Nanobody design against Alloiococcus otitis methylated-DNA--protein-cysteine methyltransferase

The target was methylated-DNA--protein-cysteine methyltransferase, a DNA repair protein, from Alloiococcus otitis. The site lay in the N-terminal part of the sequence and spanned strands, loops and a short stretch of helix.

Target sequence: MENRLYYSYFETKLSRLLLMKTQVGLARVDSLSLEDVRQTSWFNRYFKGAELVKSDLAFDRDRQQLQEYFAGDRSKFDLDLDGQGTPFQKEVWQALQSIPYGQTLTYGGLADRLGRSSKAAQAVGRALGQNPLLVVVPCHRILSQDGKLTGYRGGLALKKALLKVEGINYI

Starting nanobody (VHH, 117 residues): EVQLVESGGGLVQPGGSLRLSCAASGGSIYDGETGWFRQAPGKEREFVAAIDLRRRTTAYADSVKGRFTISADNSKNTAYLQMNSLKPEDTAVYYCAKARSIDGIDWGQGTLVTVSS

In silico complex, binder last:
């Protein structure tokens, strides 16, 4: 298998999102620049030495669905995903995808869906912070127990924008 | 806006080869990305391959990697798709595409490739 990673961009009113994919599927959606992502421990762990290839055509379907989402015309993504992480991280990210559009959970609520005790809430929170697929894997749907914003790897401005798209209120 | 004209489609046996051509006018294939998509009956259009001459890069869908080769001849303003080891699942209408940017794509009219004994 060739060690290639394709990339392109998606423009929002707020920011430019970096898109990255493997031959399997979408691997990264991020508000960071390509150079900043290349310096992450995630990139060095999973894609060290990968050939980076810019291709706008390879992301046609991904951008179309993102356009529809930000326009309020899409509530669910139908994209192949290749988010790299540990087995536990992937378990958490898969559970995030069970949170419906327009709804929220707490860290504890997500831990409960995983069949784990409240002791796992901190580990779940750390895995949420490692989500490589912003927007598409909906970590923005996690709020605190009192309905306030929690942290978001893409920055609170992006999280607020995503919640506004979905019609989600917060304190 | 770039006009794109595909040629080279046809009927070929499994294991055979075809070469598709995409002649561009109204713009240069050296500027930006040129590529191929395909659409089988009842399926969504899917990405096949792309080339960026200025960056000297290519991209391929996993389903065609190792069998298809994209290339271009800037002097003829033409991109090519060499298709080897063809399978029945490669049967589709093949469309040439040229990115204007991340905002838009110019499309050709398509050329039919049928892989059948």
């Amino acid at each position: 298998m060739e060690n290639r990673l394709y990339y392109s961009y998606f423009e929002t009113k707020l920011s430019r999102l970096l898109l990255m994919k493997t031959q399997v599927g979408l691997a990264r959606v991020d508000s960071l620049s390509l150079e900043d992502v290349r310096q992450t421990s995630w990139f060095n762990r999973y894609f060290k030495g990968a050939e980076l290839v810019k291709s706008d055509l390879a992301f046609d379907r991904d951008r179309q669905q993102l356009q529809e989402y930000f326009a309020g015309d899409r509530s669910k993504f139908d994209l192949d995903l290749d988010g790299q992480g540990t087995p536990f991280q992937k378990e958490v990210w898969q559970a995030l995808q069970s949170i419906p559009y327009g709804q929220t959970l707490t860290y504890g609520g997500l831990a409960d869906r995983l069949g784990r005790s409240s002791k796992a809430a901190q580990a779940v929170g750390r895995a949420l912070g490692q989500n490589p697929l912003l927007v598409v894997v909906p970590c923005h749907r996690i709020l605190s127990q009192d309905g306030k914003l929690t942290g978001y790897r893409g920055g609170l401005a992006l999280k607020k924008a995503l919640l506004k798209v979905e019609g989600i209120n917060y304190i | 806006e770039v006009q794109l004209v595909e040629s080279g489609g046809g009927l070929v046996q499994p294991g055979g080869s075809l070469r598709l051509s995409c002649a561009a006018s109204g713009g240069s294939i050296y500027d930006g990305e040129t590529g191929w998509f395909r659409q089988a009956p009842g399926k969504e259009r899917e990405f096949v391959a792309a080339i960026d001459l200025r960056r000297r890069t290519t991209a391929y869908a996993d389903s065609v990697k190792g069998r298809f080769t994209i290339s271009a001849d800037n002097s003829k303003n033409t991109a090519y798709l060499q298709m080897n080891s063809l399978k029945p699942e490669d049967t589709a209408v093949y469309y040439c595409a040229k990115a204007r940017s991340i905002d838009g794509i110019d499309w050709g009219q398509g050329t039919l490739v049928t892989v059948s004994s």

All structures and changes in binding were computed, and none was confirmed by experiment. Residues were numbered sequentially along each chain, without an antibody numbering scheme.

In the starting model, target Leu57 was surrounded by binder Glu33, Phe37, Phe47, Ala50, Ala99 and Ile105. CDR2 lay against target Arg4, Tyr6, Val53 and Lys54, while framework residues Glu44, Arg45 and Lys65 formed salt bridges with target Arg61, Asp60 and Glu2, respectively.

1. Owing to leucine in place of Ala59 (CDR2) and threonine in place of Ile102 (CDR3), the predicted complex strengthened. Leu59 kept alanine's contact with target Tyr6 and may have offered the ring more nonpolar surface. Thr102 gave up isoleucine's packing against target Tyr9, Glu11 and Asp56 and its backbone hydrogen bond to Arg63, and binder Asp62 lost contact with target Gln23. Neither mutation could be credited alone, and both were carried forward in the running best.

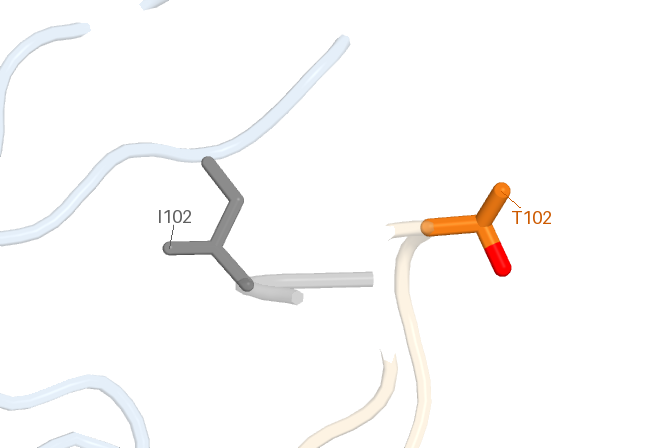
Threonine (orange) in place of Ile102 (gray), with the old binder laid onto the new pose and no target residue (blue in other close-ups) near enough to draw. The close-ups each come from a single predicted structure, whose polar contacts are dashed; the discussion ignores those that don't recur across predictions.

2. For the binder carrying proline in place of Ala50 and asparagine in place of Leu59, both in CDR2, the predicted association was strongly disfavored relative to the running best. The old residues had rested against target Leu57 and Tyr6, respectively, but the candidate could not be placed reliably. Proline may have distorted its strand, and asparagine may have suited the aromatic ring poorly.

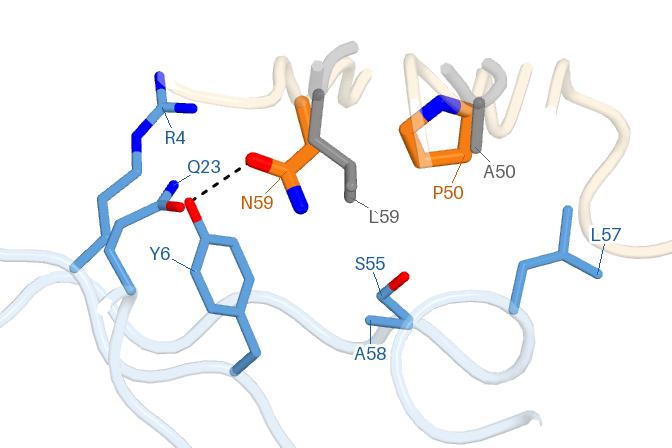
Proline in place of Ala50 and asparagine in place of Leu59, with target residues including Tyr6 and Leu57.

3. Next came isoleucine in place of Thr57 (CDR2) and tyrosine in place of Ile105 (CDR3). Together they badly hurt predicted binding. Thr57 had contacted target Val53, and Ile105 had lain against target Leu57 and Asp60. No dependable model of the new complex emerged, so crowding by the tyrosine ring was only one possible cause.

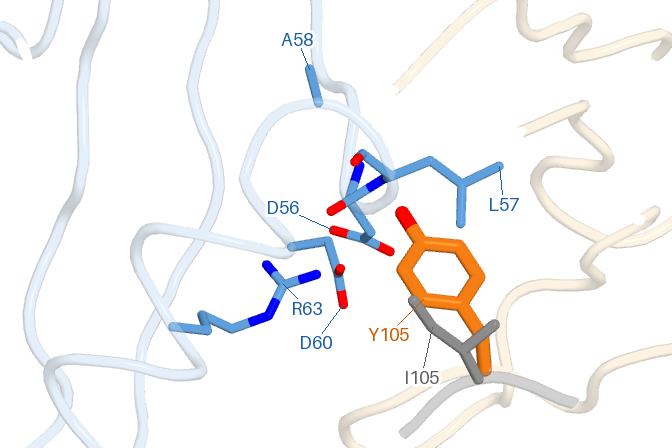
Tyrosine in place of Ile105, laid onto the earlier pose near target Leu57, Asp60 and Arg63.

4. Introducing leucine in place of Thr57 and phenylalanine in place of Ile105 was predicted to lower binding greatly. The binding geometry was again uncertain, leaving the fate of the contacts with target Val53, Leu57 and Asp60 unknown. Like the previous candidate, this one paired a larger hydrophobic residue at 57 with a ring at 105, so either position could have been responsible.

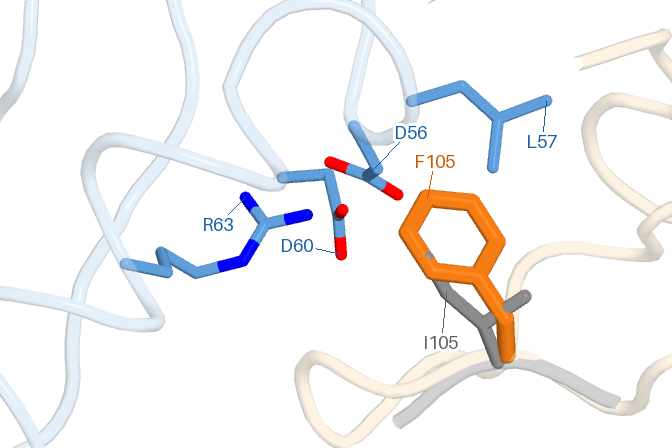
Phenylalanine in place of Ile105, laid onto the earlier pose with target Asp56, Leu57, Asp60 and Arg63.

5. With asparagine in place of Gly35 (CDR1) and serine in place of Ala97 (CDR3), the modelled complex weakened sharply and had no well-defined arrangement. Both original residues had only grazed target Leu57. Larger, polar groups may have been hard to fit beside that nonpolar side chain.

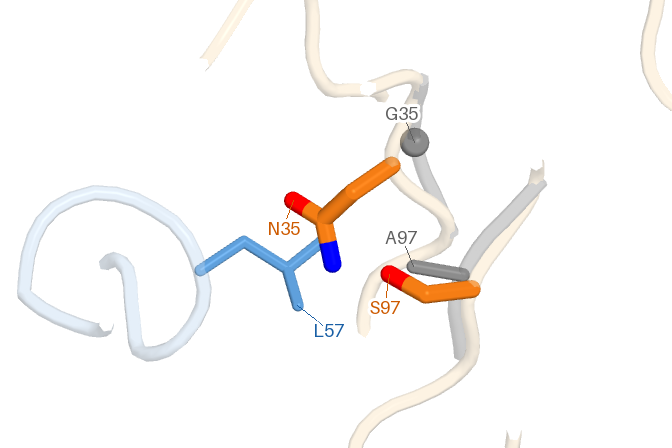
Asparagine in place of Gly35 and serine in place of Ala97, laid onto the earlier pose with target Leu57.

6. For the candidate with proline in place of Gly35 and asparagine in place of Asp103 (CDR3), the computed association was far less favorable than for the running best. Gly35 had been at the fringe of target Leu57, and Asp103 at that of target Arg63. The new contacts could not be determined, though proline could have strained the backbone and asparagine could have removed a weak charge attraction.

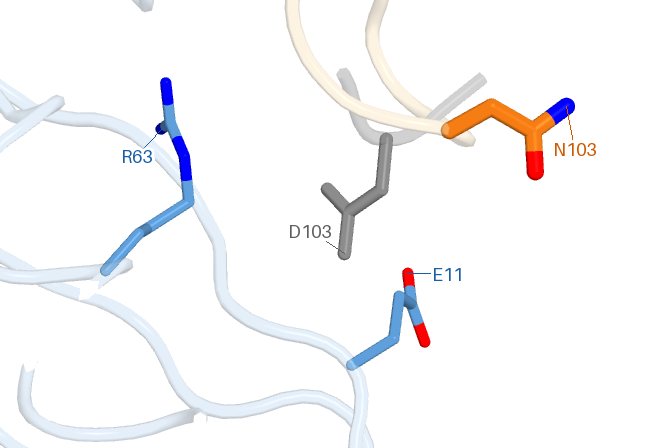
Asparagine in place of Asp103, laid onto the earlier pose with target Glu11 and Arg63.

7. The next pair was threonine in place of Glu33 and asparagine in place of Thr34, both in CDR1. It hurt predicted binding severely and left no trustworthy structure of the complex. Despite lying near the like charge of target Asp56, Glu33 had hydrogen-bonded to target Ser55 and the backbone of Asp56 and Leu57, whereas Thr34 had only brushed Leu57. Threonine at 33 was plausibly too short to keep those bonds.

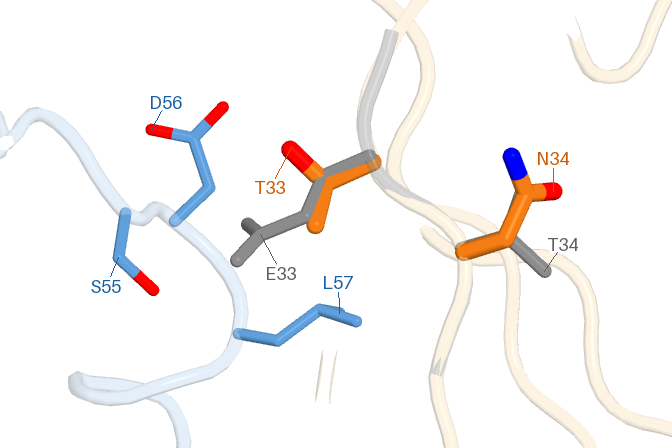
Threonine in place of Glu33 and asparagine in place of Thr34, laid onto the earlier pose with target Ser55, Asp56 and Leu57.

8. Introducing phenylalanine in place of Leu59 and valine in place of Ile105 lowered predicted binding. Phe59 stayed against target Tyr6 and also reached Lys21 and Ala58, while the shorter Val105 kept target Leu57 but lost Asp60. That loss may have outweighed the added contacts, or the ring itself may have fitted poorly.

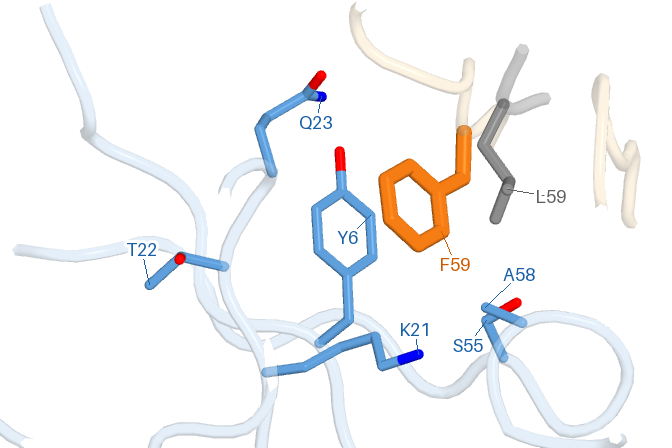
Phenylalanine in place of Leu59, with target residues including Tyr6, Lys21 and Ala58.

9. Owing to proline in place of Leu59 and glycine in place of Ala97, the predicted complex weakened greatly. Pro59 still met target Tyr6 and added Ser55, and Gly97 remained marginal to target Leu57. However, the backbone hydrogen bond from binder Thr58 to target Arg4 disappeared, suggesting that proline had disturbed the neighboring backbone.

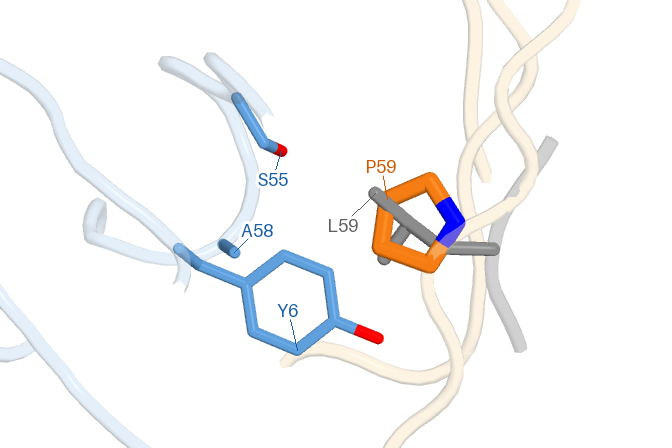
Proline in place of Leu59, with target Tyr6, Ser55 and Ala58.

10. For the binder carrying aspartate in place of Thr57 and glycine in place of Thr58 (CDR2), the predicted association was on par with the running best. Asp57 traded packing against target Val53 for a salt bridge with Arg4, but sat near the like charge of target Glu51. Gly58 lost the backbone hydrogen bond to Arg4. Gains and losses seemed to cancel, and neither mutation was kept.

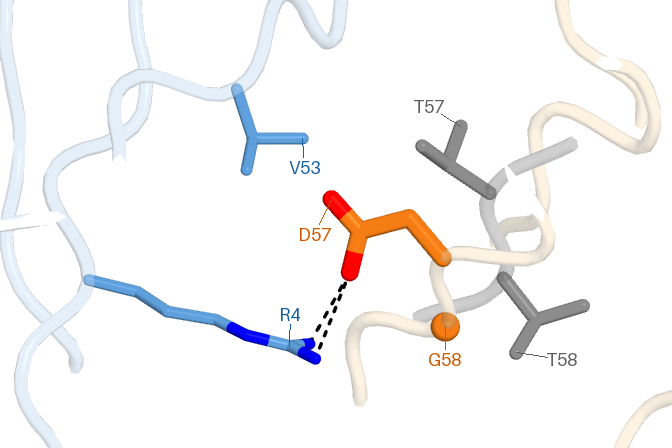
Aspartate in place of Thr57 and glycine in place of Thr58, with target Arg4 and Val53.

11. Then came alanine in place of Leu59 and lysine in place of Ala99 (CDR3). They left predicted binding about the same and were not kept. Ala59 still touched target Tyr6, while position 99 switched from target Leu57 to Asp56. Binder Tyr60 gained a backbone hydrogen bond to target Tyr6, and binder Asp62 regained target Gln23, perhaps offsetting the reduced nonpolar packing.

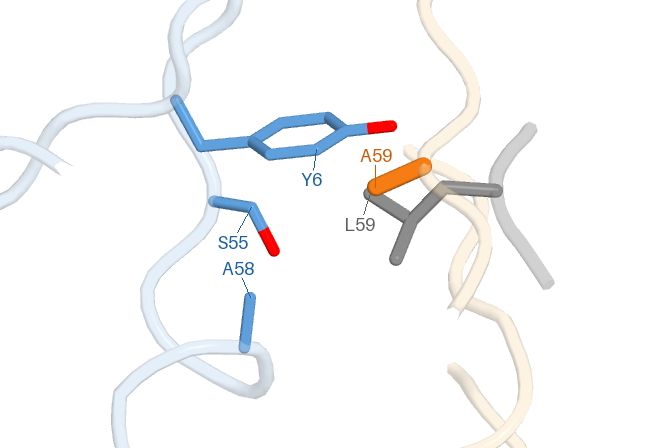
Alanine in place of Leu59, with target Tyr6, Ser55 and Ala58.

12. Introducing phenylalanine in place of Thr34 and valine in place of Gly35 lowered computed binding steeply. The original residues had skimmed target Leu57, and the candidate had no convincing placement. Asparagine, proline and valine at 35 had each accompanied a large predicted loss, hinting that only glycine fitted, though none was tested alone.

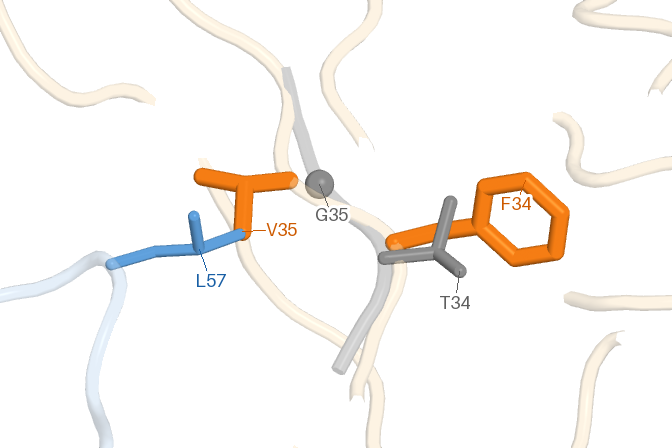
Phenylalanine in place of Thr34 and valine in place of Gly35, laid onto the earlier pose with target Leu57.

13. With asparagine in place of both Thr34 and Thr58, the modelled complex strengthened, and this candidate became the running best. The mutated residues' own contacts did not explain it: Asn34 still only grazed target Leu57, and Asn58 kept the backbone hydrogen bond to target Arg4. Elsewhere, binder Leu59 reached target Ser55, binder Asp62 met target Gln23, and binder Lys65 re-formed its salt bridge with target Glu2, which suggested a small settling of the interface.

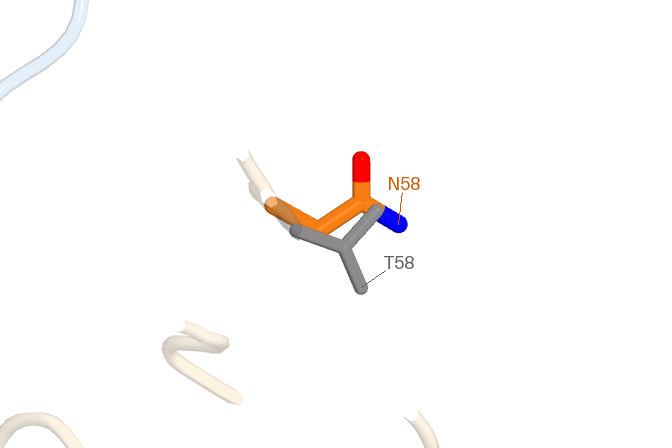
Asparagine in place of Thr58, with no target residue near enough to draw.

14. For the binder carrying glutamine in place of Asn58 and asparagine in place of Leu59, the predicted association was heavily disfavored relative to the running best. Gln58 preserved the backbone bond to target Arg4. Asn59 stayed against target Tyr6 and hydrogen-bonded to it and to Gln23, but lost Ser55. The new bonds may not have repaid the cost of stripping water from the amide.

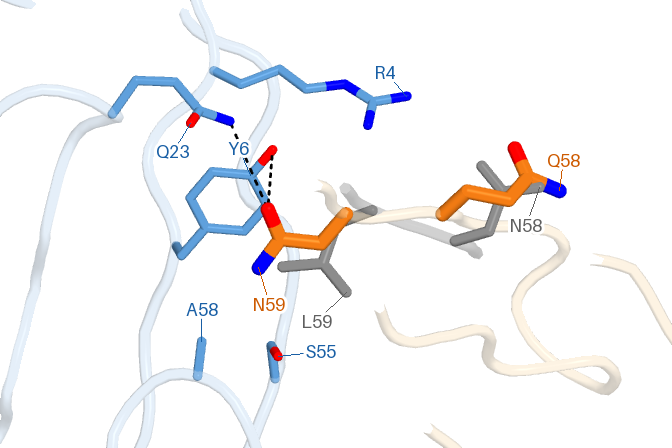
Glutamine in place of Asn58 and asparagine in place of Leu59, with target residues including Arg4, Tyr6 and Gln23.

15. Another candidate had threonine in place of Asn58 and isoleucine in place of Leu59. The pair hardly changed predicted binding and was not kept. Thr58 held the backbone bond to target Arg4, and Ile59 stayed on target Tyr6 while exchanging Ser55 for Val53. Either aliphatic side chain appeared to suit this spot, and asparagine at 58 seemed dispensable.

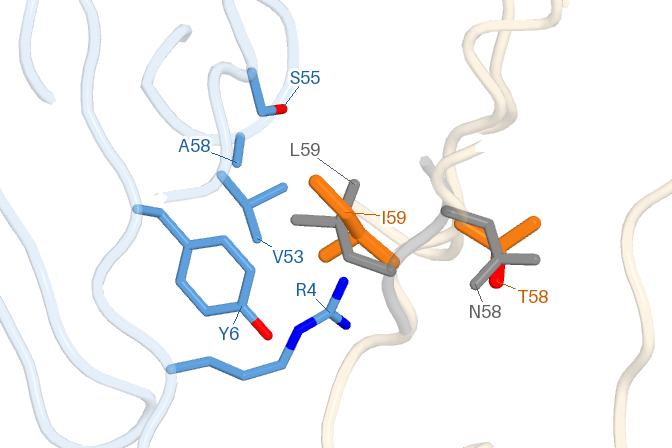
Threonine in place of Asn58 and isoleucine in place of Leu59, with target residues including Arg4, Tyr6 and Val53.

The overall best was candidate 13, with asparagine in place of Thr34 and Thr58, leucine in place of Ala59 and threonine in place of Ile102. It was predicted to bind far better than the start, and its interface was modelled with moderate confidence.

Final sequence: EVQLVESGGGLVQPGGSLRLSCAASGGSIYDGENGWFRQAPGKEREFVAAIDLRRRTNLYADSVKGRFTISADNSKNTAYLQMNSLKPEDTAVYYCAKARSTDGIDWGQGTLVTVSS

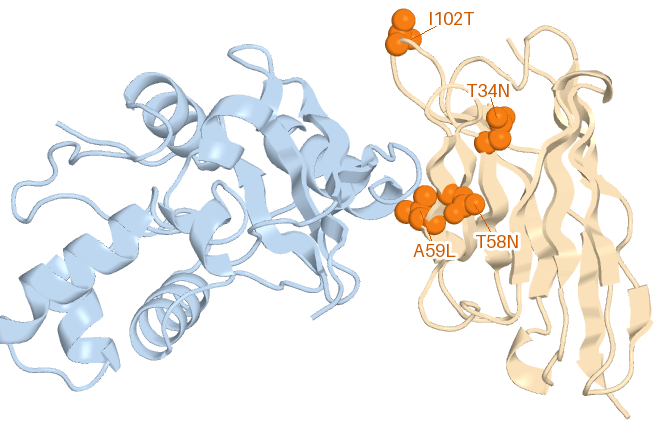
The whole final complex, with the target pale blue, the binder pale orange and side chains that differ from the start as orange spheres.

The predictions favored a binder that enclosed target Leu57 with nonpolar side chains (Phe37, Phe47, Ala50, Ala99 and Ile105) and hydrogen-bonded to its loop through Glu33. Along CDR2, they favored an aliphatic residue at 59 against target Tyr6 and a polar link to target Arg4, through the backbone at 58 or an aspartate at 57. In the final model, framework Glu44 and Lys65 paired with target Arg61 and Glu2, and binder Tyr60 and Asp62 met target Gln23, while position 102 needed no steady contact.

The predictions disfavored candidates that replaced Gly35, shortened Glu33, put proline at 50 or 59, put asparagine at 59, or changed Ile105 alongside a bulkier residue at 57 or 59. Because every candidate carried paired mutations, these single-position preferences remained inferences.